Student: The target is a bacterial YcfA family protein: MSKRDKLWQKANSSPQNLTFNEFETLLEQSGWKFSRQKGSHRLWYSPNGQPLPIQPRKDGKAKPYQVQQFIKYQQEEE

The starting antibody Fv is: VH: QVQLQESGPGLVKPSQTLSLTCSFSGFSLSTPNVGVGWIRQPSGKGLEWLAHIEYDDKKKYNPSLKSRLTISKDTSKNQVSLKITSVTAADTAVYFCAHLSDLINAMVYWGQGTLVTVSS VL: DIQMTQSTSSLSASVGDRVTITCRASQSIFNGVNWYQQKPGKAVKLLIYYTNILQSGVPSRFSGSGSGTDYTLTISSLQQEDFATYFCQQVFDSQPTFGQGTKLEIK

Tutor: The structures and binding effects here, however plausible, are computed rather than measured.

Student: Numbering each chain sequentially, the first step makes K58D in the heavy chain (HC) and N31W in the light chain (LC). What happens?

Tutor: The start has no reliable pose, so the old contacts are unknown. Predicted affinity falls. The variant cannot be placed reliably either, and the start remains the running best.

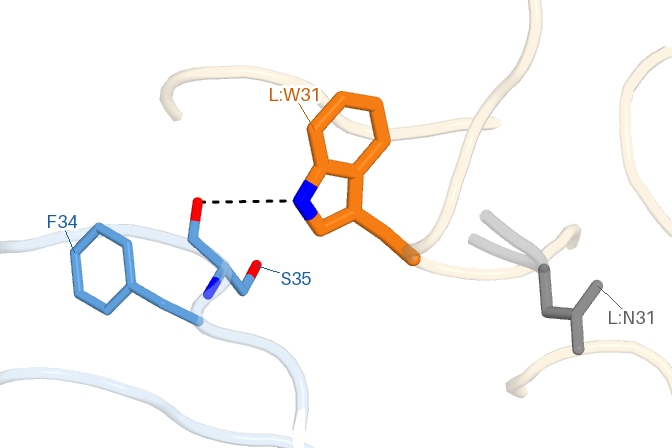
LC N31W near target F34 and S35, with the old binder overlaid on the new pose, the old side chain gray, the new one orange and target residues blue. Only one of the repeated predictions is pictured each time, with dashes for its possible hydrogen bonds; some don't hold up in repeat predictions, and the text doesn't count them.

Student: What about HC N33W, K58W and I104L?

Tutor: These span all three HC binding loops, with no known partners. Predicted affinity falls, and with the pose still uncertain, no contact explains why.

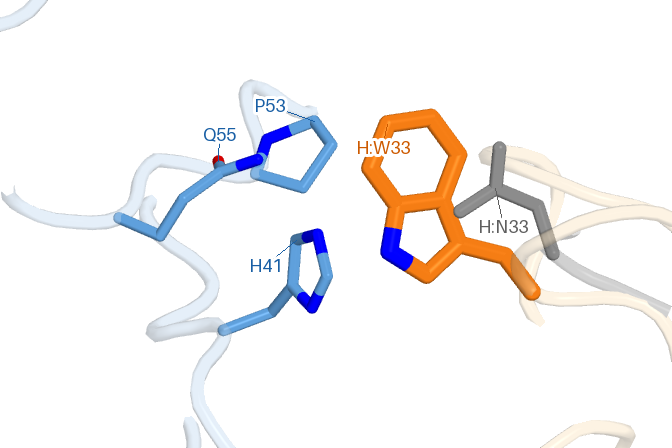
HC N33W, overlaid on the new pose near target H41, P53 and Q55.

Student: And HC Y55Q, D102P and I104S?

Tutor: They replace an aromatic ring in CDR-H2, and an acid and a hydrophobic residue in CDR-H3. Together they lower predicted affinity. The pose remains unresolved, and their effects cannot be separated.

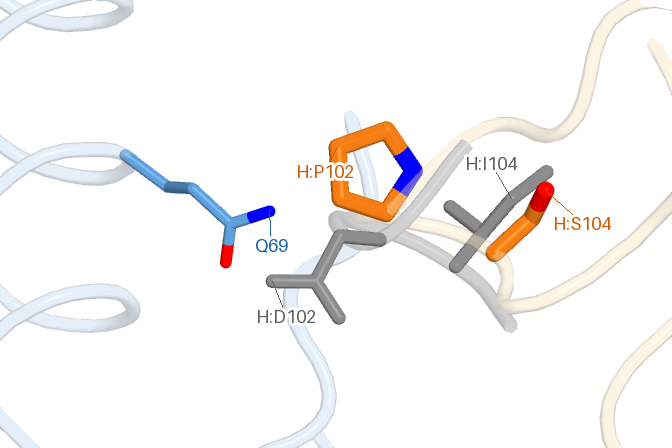
HC D102P and I104S, overlaid on the new pose near target Q69.

Student: What does HC D102W do alone?

Tutor: Trading this aspartate for a large aromatic residue makes predicted affinity fall. Lost charge or added bulk could matter, but there is no dependable pose to judge from.

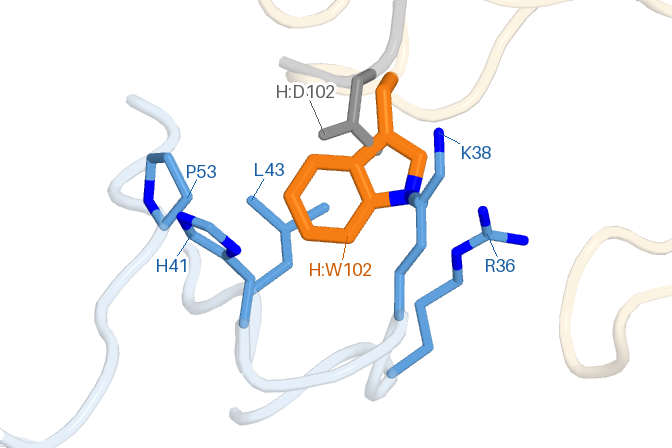
HC D102W, overlaid on the new pose near target R36, K38 and H41.

Student: How about HC N33Q with LC Y49W?

Tutor: One lengthens an amide in CDR-H1, and the other enlarges a framework aromatic. Predicted affinity falls, with no trustworthy contacts to account for it.

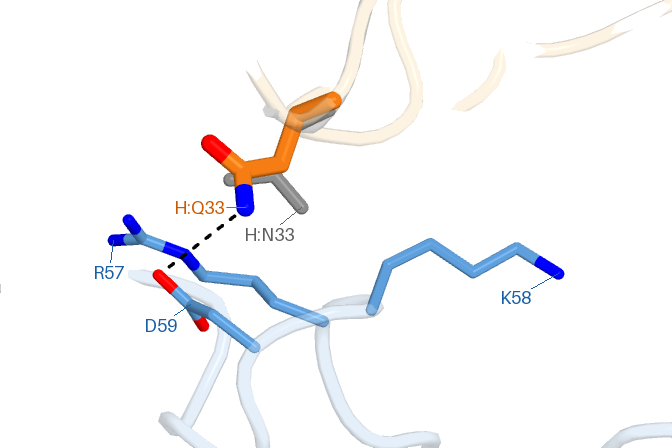
HC N33Q with target R57, K58 and D59.

Student: And LC F30D with LC Y50D?

Tutor: Aromatics in CDR-L1 and CDR-L2 become acids. The result is a fall in predicted affinity, and where the antibody sits is still unclear.

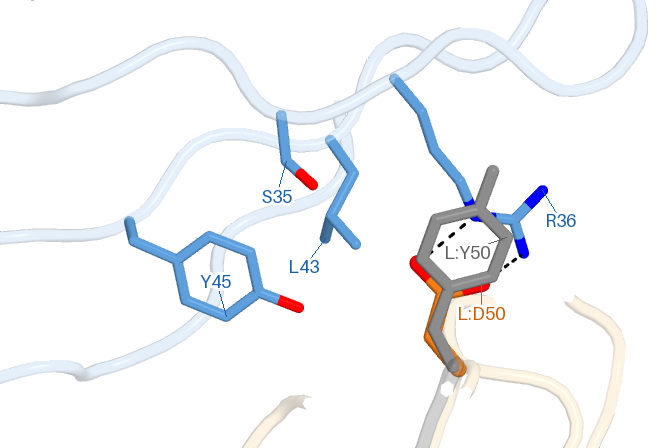
LC Y50D, overlaid on the new pose near target R36, L43 and Y45.

Student: What happens with HC N105T?

Tutor: This CDR-H3 amide, whose partners are unknown, becomes a branched side chain with a hydroxyl. Predicted affinity falls. No clear pose emerges, and the start is still the running best.

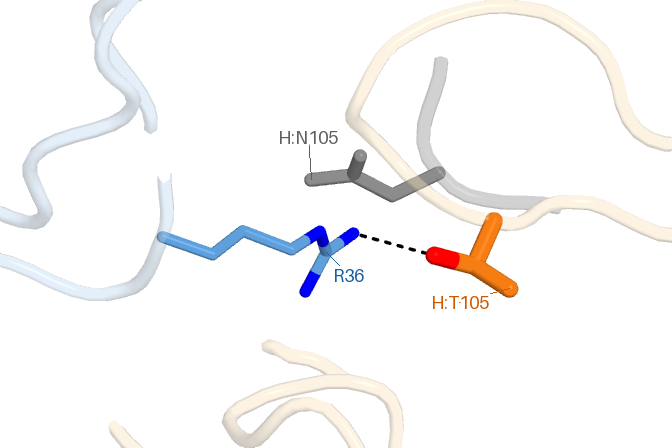
HC N105T, overlaid on the new pose near target R36.

Student: And HC N105D?

Tutor: The same amide becomes an acid of similar shape. Predicted affinity rises sharply, giving a new running best with a well-defined pose. HC D105 rests against target K63, forms a salt bridge with it, and hydrogen-bonds to target Q55 and Y65. Neither asparagine nor threonine can form that bridge, so the negative charge probably anchors the loop.

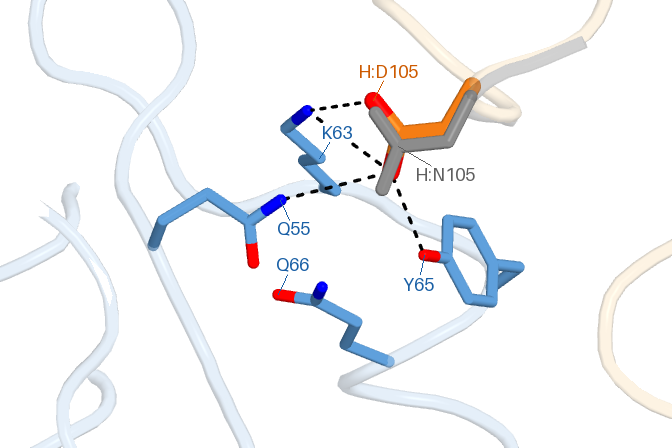
HC N105D with target Q55, K63, Y65 and Q66.

Student: From there, what do HC E54W and LC Q95P do?

Tutor: HC E54, in CDR-H2, has a salt bridge to target K58, while LC Q95, in CDR-L3, has no stable partner. Predicted affinity rises, and both mutations carry forward. HC W54 lies against that lysine, LC P95 makes no lasting contact, and LC Y50 gains contact with target P53. The ring may suit the lysine's hydrocarbon stem, or proline may stiffen its loop; this step cannot separate the two.

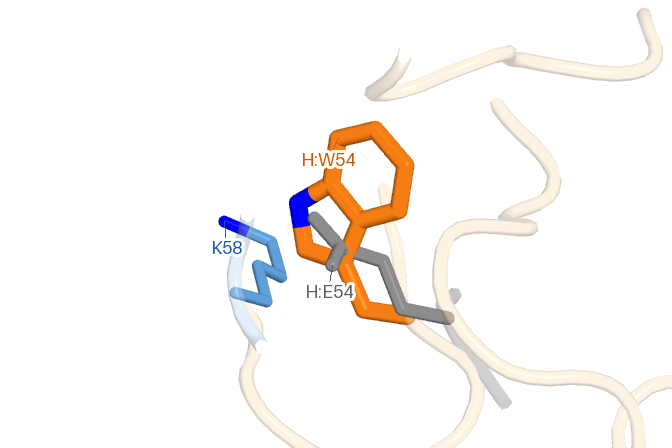
HC E54W with target K58.

Student: What about LC F30A with LC F92E?

Tutor: LC F30 sits against target L43, P51 and P53. LC F92 contacts target K38, H41 and P53, and its backbone hydrogen-bonds to H41. Predicted affinity falls steeply, so both phenylalanines stay. The alanine reaches only P53, and the glutamate merely grazes H41. LC Q27 loses its hydrogen bond to target K38, though LC N31 gains one to H41. Uncovering this largely nonpolar patch is the likely cost, with each ring's share unknown.

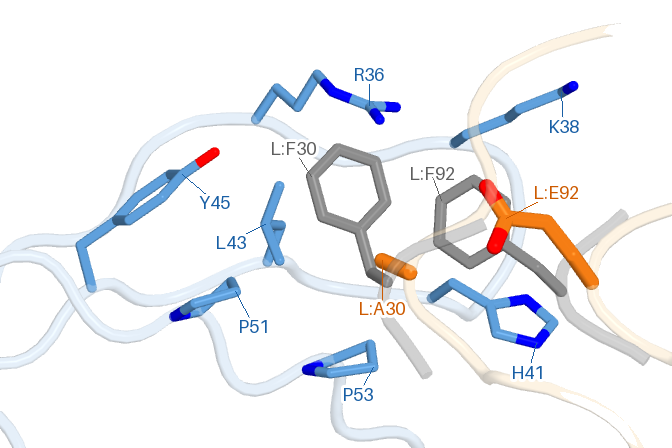
LC F30A and F92E with target K38, H41, L43, P51 and P53.

Student: And LC N31G?

Tutor: This CDR-L1 asparagine only brushes target P51 and Y73. Predicted affinity is about unchanged, and the running best stands. Glycine has no stable contact, and packing is lost between HC I104 and target Y65 and between LC Y50 and target P53. Those contacts appear to contribute little.

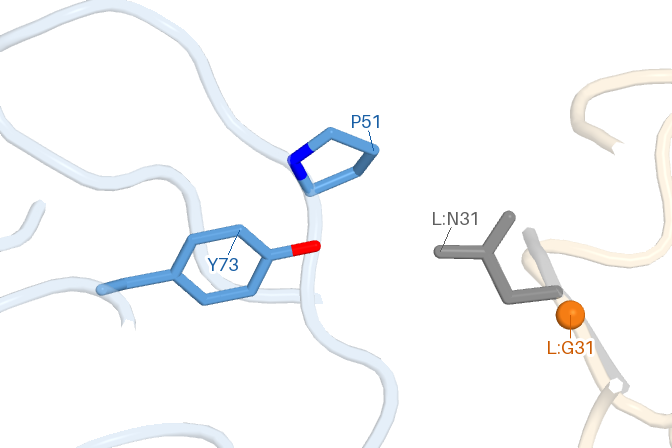
LC N31G with target P51 and Y73.

Student: What does HC D56N do?

Tutor: The aspartate, in CDR-H2, just reaches target K58. Predicted affinity rises, and the mutation joins the running best. Asparagine's contact is equally faint, but HC D102 gains packing against target R57 and a salt bridge to target K58, while LC Q27 loses its bond to target K38. The benefit may be indirect, with one less acid leaving the lysine free for another partner.

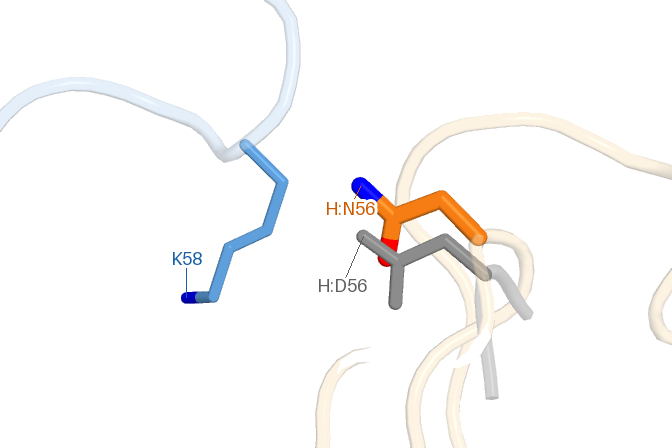
HC D56N with target K58.

Student: How about LC Y50M?

Tutor: The tyrosine lies against target Y65 and Q69, on a helix. Predicted affinity falls, so tyrosine is kept. Methionine holds only Y65, which loses its contacts with LC Y49 and I53. Target K38 also loses packing from LC D93, although it regains the LC Q27 bond. The ring probably organizes the cluster around target Y65 better than a flexible chain does.

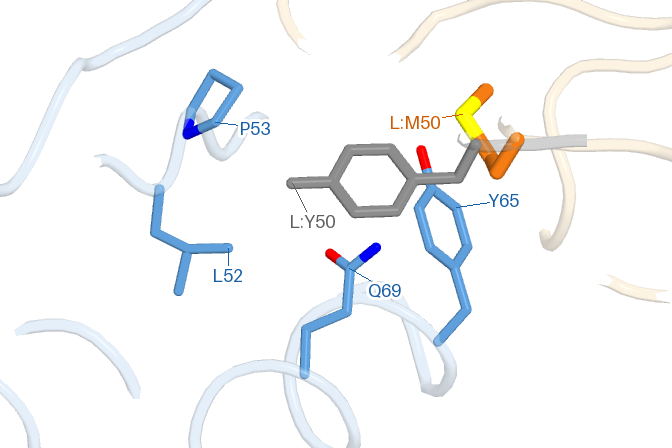
LC Y50M with target L52, P53, Y65 and Q69.

Student: And HC N33D, HC K58D and LC N52D together?

Tutor: HC N33 grazes target R57 and D59, HC K58 grazes the target's own K58, and LC N52, in CDR-L2, has no regular partner. Predicted affinity rises, and all three carry forward. HC D33 forms a salt bridge with target R57, despite the like charge of D59 nearby. HC D58 packs against target K58 and takes over the salt bridge from HC D102. LC D52 remains unengaged, and LC Q27 regains its bond to target K38.

Matching the target's positive charges is a plausible reason, though no mutation is isolated. HC K58D also appears in the first step, where predicted affinity falls, so its context may matter.

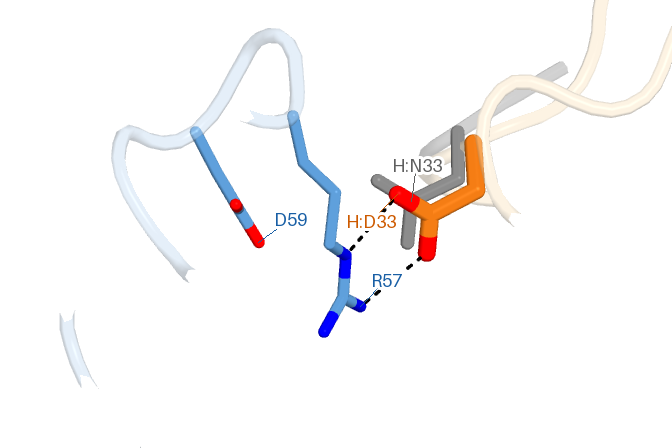
HC N33D with target R57 and D59.

Student: What happens with LC D93S?

Tutor: This CDR-L3 aspartate has both packing and a salt bridge with target K38. Predicted affinity holds roughly level, and the running best keeps aspartate. Serine hardly reaches the lysine, suggesting that the bridge adds little, perhaps because water competes for both charges.

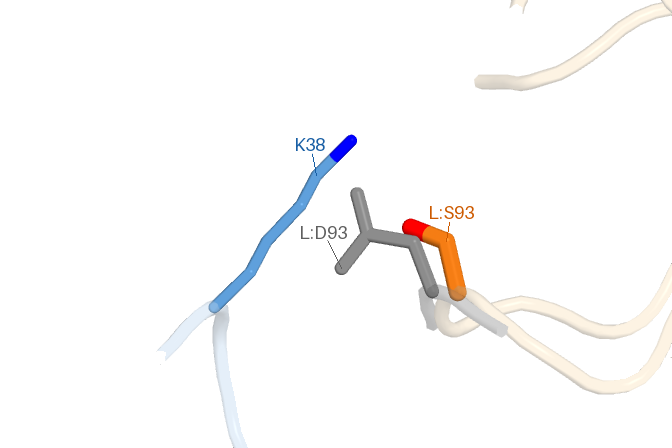
LC D93S with target K38.

Student: And HC N56D with LC D52S and LC P95A?

Tutor: HC N56 lightly touches target K58, and neither LC residue has a stable contact. There is a large fall in predicted affinity, so none is kept. HC D56 gains packing and a salt bridge with target K58, while LC D93 loses its bridge to target K38. These contacts explain the fall poorly. The earlier preference for HC N56 suggests crowding of acids, but losing the proline's rigidity or the LC acid could also contribute.

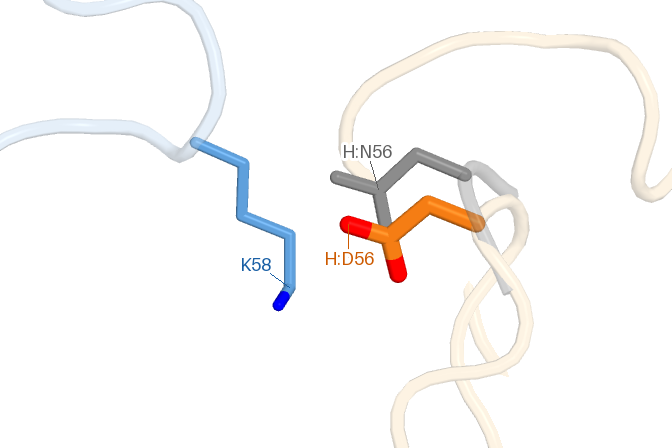
HC N56D with target K58.

Student: What does HC D102P do alone?

Tutor: The aspartate rests on target R57, hydrogen-bonds to the backbone of target K58, and holds target K63 through a salt bridge and a hydrogen bond from its own backbone. Predicted affinity falls sharply, and aspartate stays. Proline keeps none of these contacts, and LC I53 leaves target Y65, although HC D33 picks up the R57 packing and K58 backbone bond. Proline lacks both a charge and a backbone NH, which probably undoes the hold on K63.

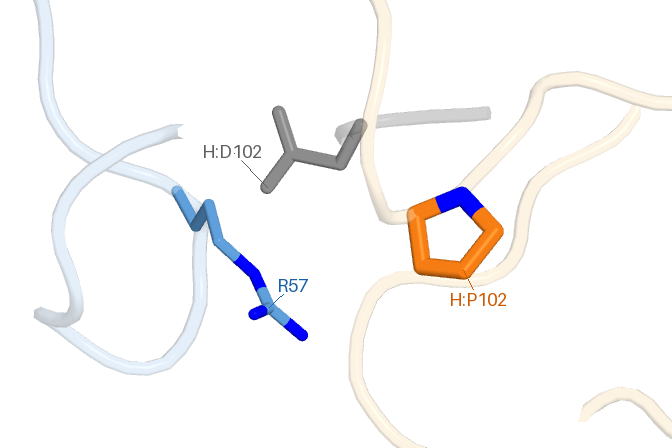
HC D102P, overlaid on the new pose near target R57.

Student: And HC D58Y?

Tutor: This aspartate lies against target K58 and pairs with its charge. With tyrosine, predicted affinity falls a long way, leaving the running best unchanged. The ring keeps the packing but loses the salt bridge, and a renewed bridge from HC D102 apparently cannot compensate. Negative charge seems important at HC position 58.

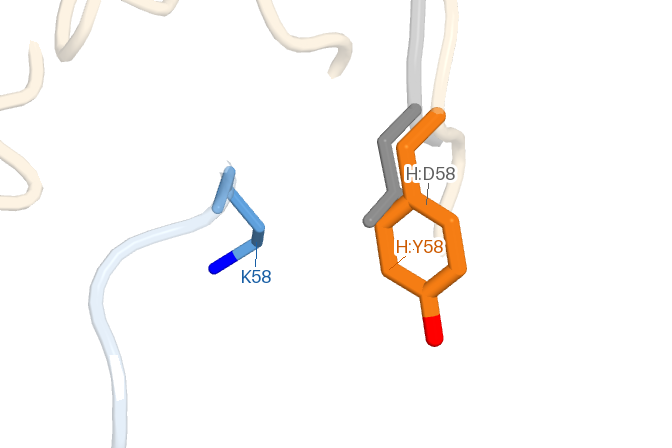
HC D58Y with target K58.

Student: Which design is best overall?

Tutor: The one carrying HC N33D, E54W, D56N, K58D and N105D, with LC N52D and Q95P. Its predicted affinity is far above the start's, and its interface is confidently modelled: VH: QVQLQESGPGLVKPSQTLSLTCSFSGFSLSTPDVGVGWIRQPSGKGLEWLAHIWYNDDKKYNPSLKSRLTISKDTSKNQVSLKITSVTAADTAVYFCAHLSDLIDAMVYWGQGTLVTVSS VL: DIQMTQSTSSLSASVGDRVTITCRASQSIFNGVNWYQQKPGKAVKLLIYYTDILQSGVPSRFSGSGSGTDYTLTISSLQQEDFATYFCQQVFDSPPTFGQGTKLEIK

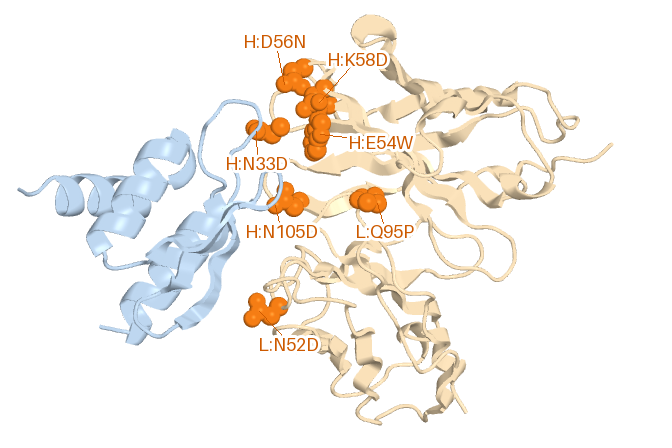
The whole final complex, with the target pale blue, the binder pale orange and side chains that differ from the start as orange spheres.

Student: So what does this target want from a binder?

Tutor: The predictions favor well-placed acids facing its basic loop: HC D105 and D102 at target K63, HC D58 at target K58 and, less certainly, HC D33 at target R57. They also favor aromatic cover, with LC F30 and F92 over the strand surface around target H41, L43, P51 and P53, and LC Y50 against target Y65 and Q69. HC W54 fits alongside target K58, though its own contribution is not isolated.

LC positions 31 and 93 look tolerant. The predictions argue against stripping those LC rings, placing proline at HC 102 or replacing the HC 58 acid with tyrosine. They also discourage adding acids indiscriminately: at HC 56, even beside a target lysine, they favor neutral asparagine.